# Fitting a minibinder to a HEPN domain

The binder covers a mostly helical surface, part greasy and part charged, on a HEPN domain-containing protein from Gammaproteobacteria. All structures and binding changes here are computed, not measured.

Target: MAVDGQQFLDFAKKIFLSGDEISCRNCISRAYYAMYHEARDTLTAVPNFQQSPHDGLIKYLRGNASRGDEPFEKGKLRALAALLEQQKGKRHKADYYLGENIDAGAAEEAILFAEKLFKICKEMRSARLK

Starting binder, 89 residues: DLERRLEGLSLEELRELLIRMVEAGFRDKREARRIARRLARISSRREVERFLEELFRYSEEGRISSRSMLAIARLARLRARAAEEAARQ

Predicted complex (target, then binder):
């Protein structure tokens, strides 16, 4: 049995409740990976990205996906790309910038952006254009 | 940040805000009132942690939204921290 993006998001919410900085950092990281996996699982024709799979997904969403390779509205695809790009940067800071103060507000934001991406993906699956 | 905007509130004001957030967050108003009354009596860090575990379950069951659960959790921890600091004086 495998895991999915929702399980990453549920775990992020659970560790958010601890409230300390290391938990907030891990929350941001898990919420980002939840977003990444949910977006990939919702798309239908994602290319094989040999290097830089996170940047590759973002560029695909803004590029060929939006130009017709995906059966979804352009606005929604671009919204996924924007959310992923923003939170990819936040995850990078949480994982690597150990000297910065990262608080519960940043972790809450990460979960709420993941929730927004999940909602968009649910709408995409329900309103598939083809 | 939320914590900075709330630093000037008294423990009673934080309690009242927390009650309002619970009442707004739960779908069932009677349940919200029961939860809010119990929350009003919680003051220790341990009591808050037990409450937050229940709150997470309520969110998983769809009884409150994730947005409400997260906001309540932050405020409950802020109030508990403030109460601990006041007790040290």
């Amino acid at each position: 049995m495998a895991v999915d993006g929702q399980q990453f998001l549920d775990f992020a919410k659970k560790i958010f409740l601890s409230g300390d900085e290391i938990s907030c950092r891990n929350c941001i990281s898990r919420a980002y990976y939840a977003m990444y996996h949910e977006a990939r699982d919702t798309l239908t024709a994602v290319p094989n990205f040999q290097q830089s799979p996170h940047d590759g997904l973002i560029k695909y969403l803004r590029g060929n996906a939006s130009r017709g390779d995906e059966p979804f509205e352009k606005g929604k695809l671009r919204a996924l790309a924007a959310l992923l790009e923003q939170q990819k940067g936040k995850r990078h800071k949480a994982d690597y910038y150990l000297g910065e103060n990262i608080d519960a507000g940043a972790a809450e934001e990460a979960i709420l952006f993941a929730e927004k991406l999940f909602k968009i993906c649910k709408e995409m699956r329900s309103a598939r254009l083809k | 940040d939320l914590e900075r905007r709330l630093e000037g509130l008294s423990l009673e004001e934080l309690r009242e805000l927390l009650i309002r957030m619970v009442e707004a967050g739960f779908r069932d108003k009677r349940e919200a009132r029961r939860i809010a009354r119990r929350l009003a009596r919680i003051s220790s860090r341990r009591e808050v942690e037990r409450f937050l575990e229940e709150l997470f379950r309520y969110s998983e069951e769809g009884r409150i939204s994730s947005r409400s659960m997260l906001a309540i959790a932050r405020l409950a921890r802020l109030r508990a921290r403030a109460a601990e600091e006041a007790a040290r004086q």

Each variant makes one swap in the parent, the best design so far.

## 1. L52H

Q: Binder Leu52, in helix 4, grazes target Leu17. Is predicted binding gained or reduced with L52H?

A: Reduced. The variant has no reliable placement on the target. Polar histidine may be a poor neighbor for leucine.

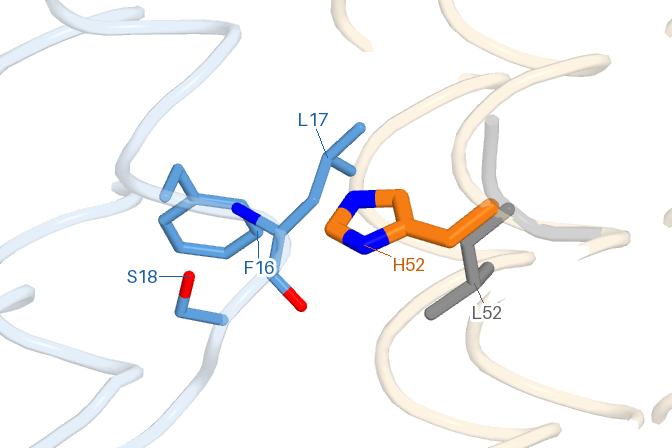
L52H on the parent's pose near target Phe16, Leu17 and Ser18, with the old side chain gray, the new orange and target residues blue. Dashes in these pictures mark polar contacts in a single prediction; the text goes by what most predictions agree on, which may be fewer bonds.

## 2. D1Y

Q: Binder Asp1, in a loop, lies near the like-charged target Asp103. Can D1Y out-bind the parent in the model?

A: No, it falls short, and its position becomes uncertain. Removing a repulsion would ordinarily help, so the contacts don't explain this.

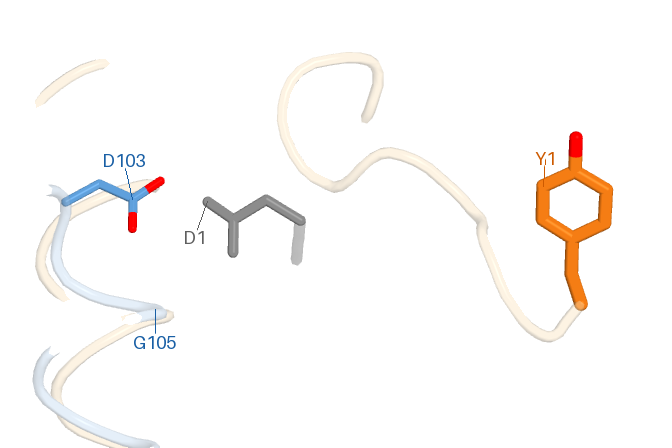
D1Y on the parent's pose, with target Asp103 and Gly105.

## 3. A82M

Q: Consider A82M in binder helix 5, where alanine makes no lasting target contact. Does it raise, lower or preserve predicted binding?

A: Roughly preserves it. Methionine finds no steady partner either, so the site probably lies outside the interface. The parent stays.

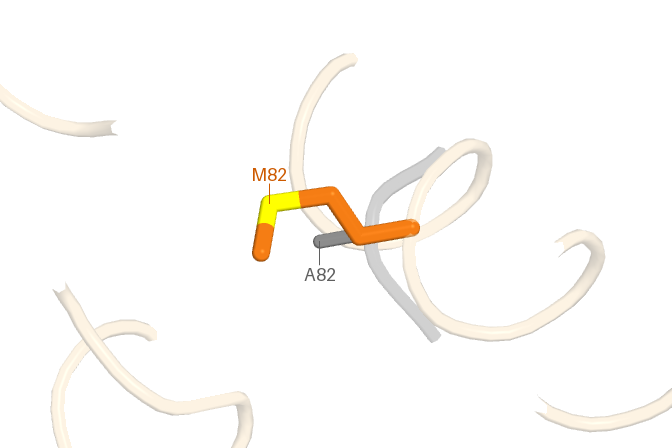
A82M, with no target residue close enough to draw.

## 4. L70R

Q: Binder Leu70, in helix 5, nestles against target Phe16, Glu108, Ile111 and Leu112. How does L70R change predicted affinity?

A: Probably lowers it. No dependable binding arrangement emerges. Despite the nearby glutamate, this largely hydrophobic patch likely resists a long, charged side chain.

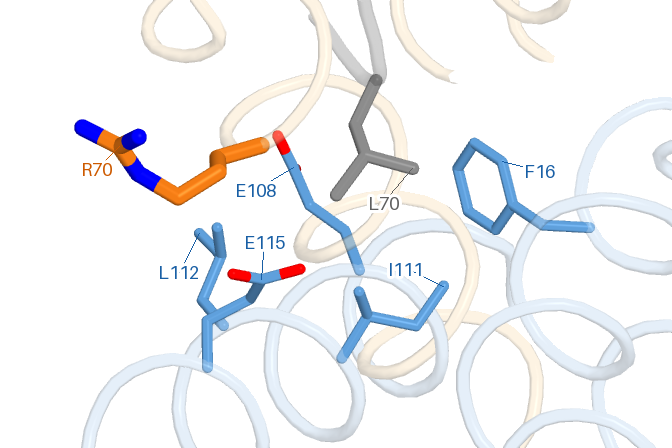
L70R on the parent's pose, with target Phe16, Glu108, Ile111, Leu112 and Glu115.

## 5. R67E

Q: Binder Arg67, in helix 5, rests on target Leu112. Is modelled binding gained or reduced with R67E?

A: Reduced, with the docking left in doubt. Arginine's long hydrocarbon stem may cover the leucine better than the shorter glutamate can.

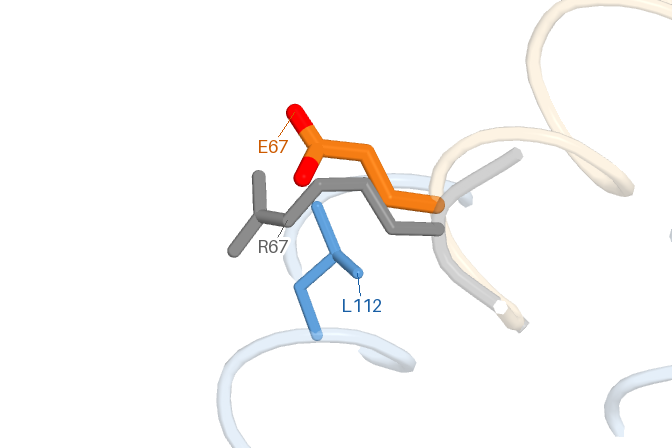
R67E beside target Leu112.

## 6. S66W

Q: Binder Ser66, in helix 5, hydrogen-bonds to target Lys13 and Glu115. Is S66W predicted to out-bind the parent?

A: No, it falls short. The model cannot place it with confidence, perhaps because tryptophan is too bulky for the space serine occupies.

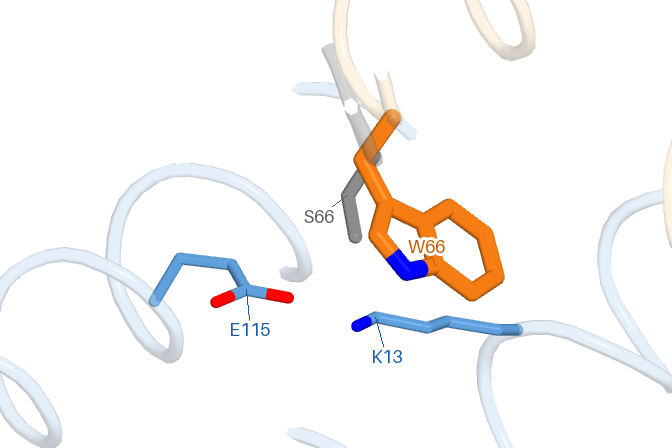
S66W with target Lys13 and Glu115.

## 7. R74K

Q: Consider R74K in binder helix 5, where arginine lies against target Phe16 and Ala104 and forms a salt bridge with Glu108. Does it raise, lower or preserve computed binding?

A: Lowers it, leaving no trustworthy pose. Lysine keeps the charge, so arginine's reach and broad, flat tip probably matter too.

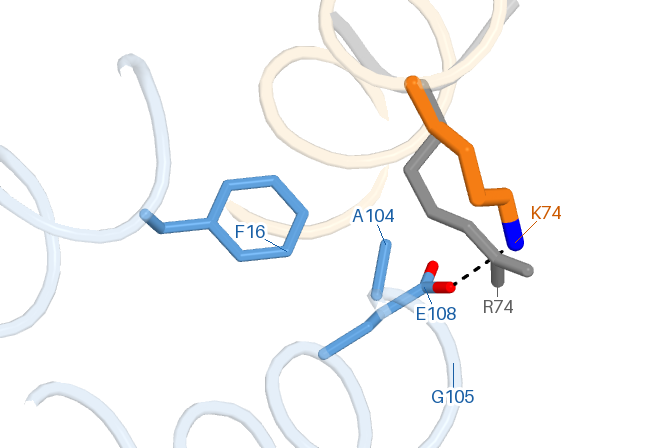
R74K with target Phe16, Ala104, Gly105 and Glu108.

## 8. L70S

Q: Binder Leu70 fills the patch formed by target Phe16, Glu108, Ile111 and Leu112. How does L70S change expected affinity?

A: Probably lowers it. The complex becomes uncertain. Small, polar serine would likely leave the greasy surface uncovered.

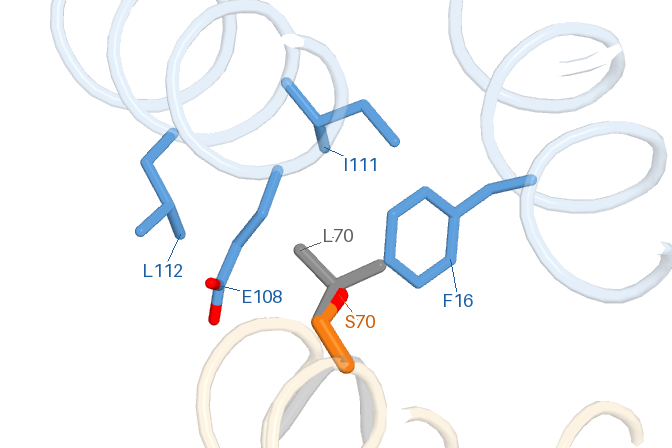
L70S on the parent's pose, with target Phe16, Glu108, Ile111 and Leu112.

## 9. E3I

Q: Binder Glu3, in helix 1, only brushes target Ala104. Is predicted binding gained or reduced with E3I?

A: Reduced, and the binder has no convincing placement. So light a contact does not account for the loss.

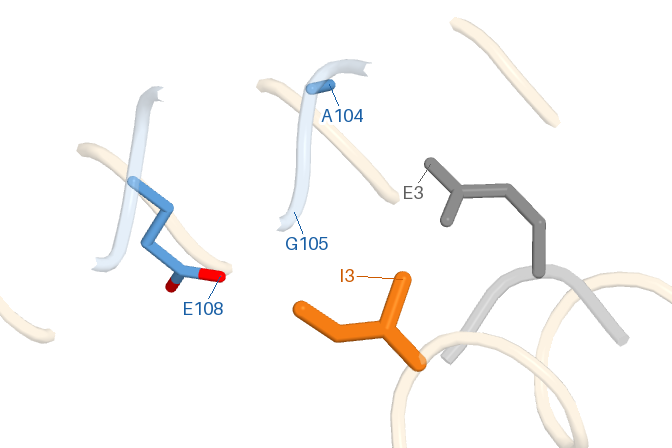
E3I on the parent's pose, with target Ala104, Gly105 and Glu108.

## 10. L70I

Q: Binder Leu70 sits among target Phe16, Glu108, Ile111 and Leu112. Can L70I out-bind the parent in the model?

A: No, it falls short, without a dependable pose. Isoleucine is just as large and greasy but branches nearer the backbone. Together with arginine and serine, it suggests that this site needs leucine's shape as well as its hydrophobicity.

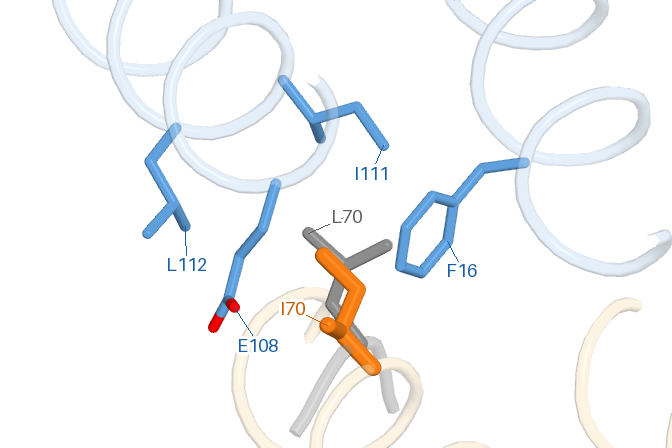
L70I with target Phe16, Glu108, Ile111 and Leu112.

## 11. R67G

Q: Consider R67G, at the binder arginine that leans on target Leu112. Does it raise, lower or preserve predicted binding?

A: Lowers it, and the docking is unresolved. Glycine can loosen a helix, and the similar result with glutamate suggests that covering Leu112 takes a long side chain.

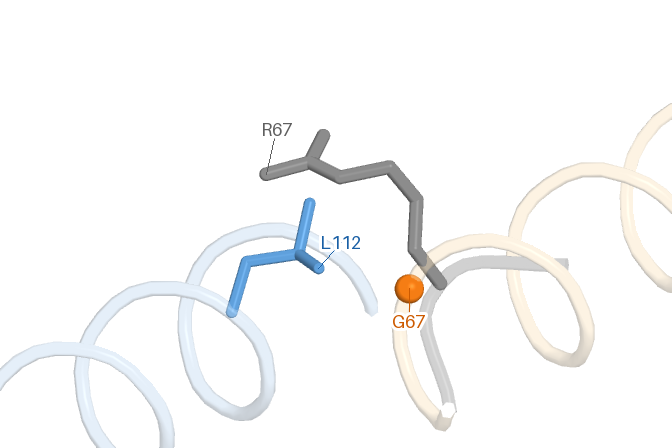
R67G beside target Leu112.

## 12. A73E

Q: Binder Ala73, in helix 5, makes glancing contact with target Phe16 and Leu17. How does A73E change modelled affinity?

A: Probably lowers it. No reliable arrangement appears. A larger, charged group may crowd these hydrophobic residues and lose access to water.

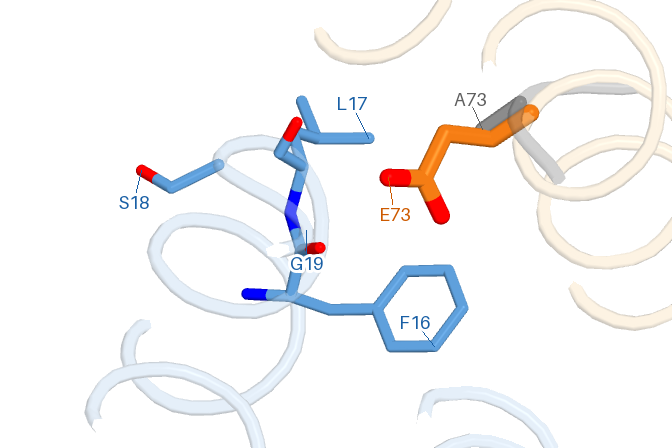
A73E on the parent's pose, with target Phe16, Leu17, Ser18 and Gly19.

## 13. A71K

Q: Binder Ala71, in helix 5, just reaches target Glu108. Is predicted binding gained or reduced with A71K?

A: Gained. Lys71 forms a salt bridge with Glu108, the likely source of the improvement: lysine supplies both length and opposite charge. This variant becomes the parent.

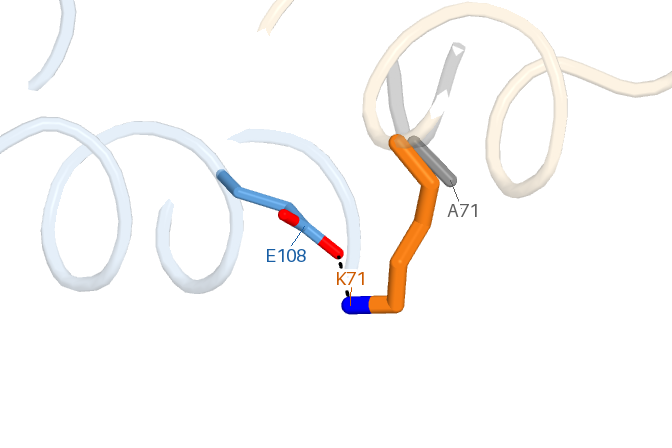
A71K beside target Glu108.

## 14. S66T

Q: Binder Ser66 has hydrogen bonds to target Lys13 and Glu115. Is S66T predicted to out-bind the parent?

A: Yes, it is. Thr66 lies against Glu115, and the hydrogen bonds no longer appear. An extra methyl group may improve the fit where tryptophan's rings are too much. The new parent carries A71K/S66T.

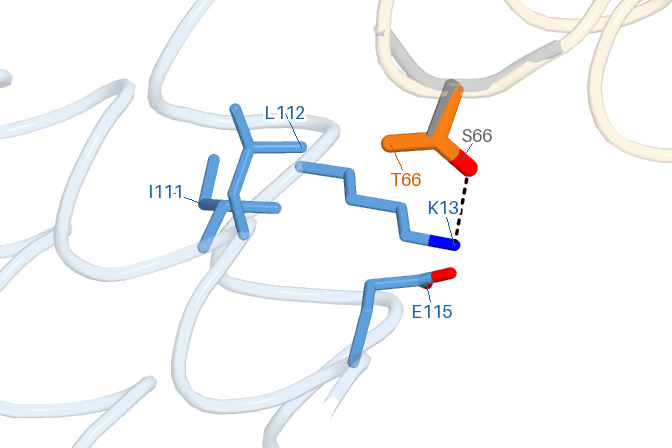
S66T with target Lys13, Ile111, Leu112 and Glu115.

## 15. F56L

Q: Consider F56L in binder helix 4, where phenylalanine presses against target Lys13, Lys14 and Leu17. Does it raise, lower or preserve computed binding?

A: Raises it greatly. Leu56 keeps the same partners, and binder Leu52 now sits firmly against target Leu17. The smaller side chain probably lets the helix settle closer. The parent now carries A71K/S66T/F56L.

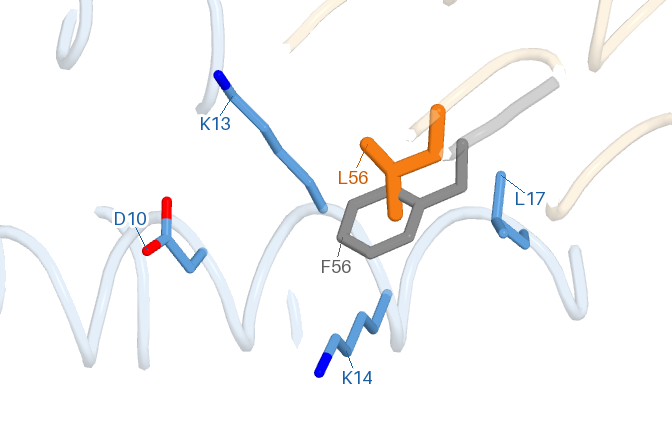
F56L with target Asp10, Lys13, Lys14 and Leu17.

## 16. L52H

Q: In this parent, binder Leu52 rests against target Leu17. How does L52H change predicted affinity here?

A: Probably lowers it, by a wide margin. His52 still meets Leu17, but a polar ring likely makes a poorer partner than leucine, consistent with variant 1. The parent stays.

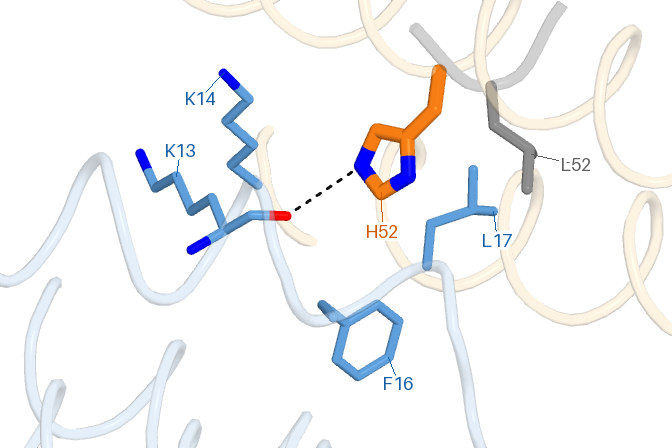
L52H with target Lys13, Lys14, Phe16 and Leu17.

## What this target wants

The best design is A71K/S66T/F56L. It has a confidently modelled interface and is predicted to bind far better than the start.

Final binder: DLERRLEGLSLEELRELLIRMVEAGFRDKREARRIARRLARISSRREVERFLEELLRYSEEGRISTRSMLKIARLARLRARAAEEAARQ

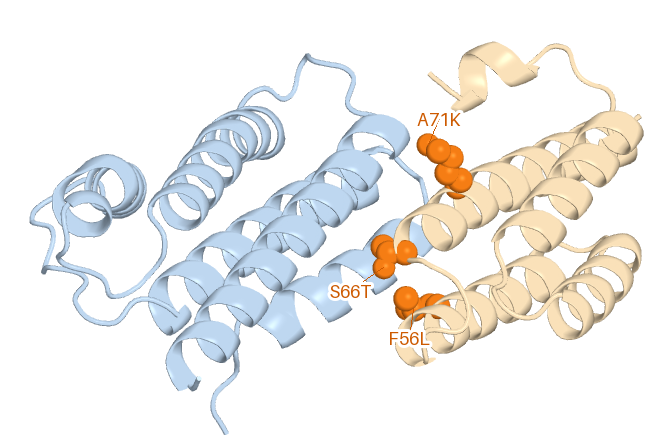
The whole final complex, with the target pale blue, the binder pale orange and the changed side chains as orange spheres.

The predictions favor well-fitted leucines on the target's hydrophobic surface. Binder Leu70 covers target Phe16, Ile111 and Leu112, while binder Leu52 and Leu56 share target Leu17. At position 56, leucine is preferred to the larger phenylalanine.

They also favor positive charge around target Glu108, supplied by binder Lys71 and Arg74, with arginine preferred to lysine at 74. Binder position 67 suits a long side chain over target Leu112, and position 66 suits compact threonine against target Glu115. Binder Arg77 hydrogen-bonds to the backbone of target Leu17 and touches Ser18 and Gly19, though no swap tests it.

On the binder, the predictions argue against polar or charged replacements at 52, 70 and 73, isoleucine at 70, great bulk at 66, and glycine or glutamate at 67. Like charges remain between binder Asp1 and target Asp103, and between binder Glu60 and target Asp10, but no variant shows that removing them helps.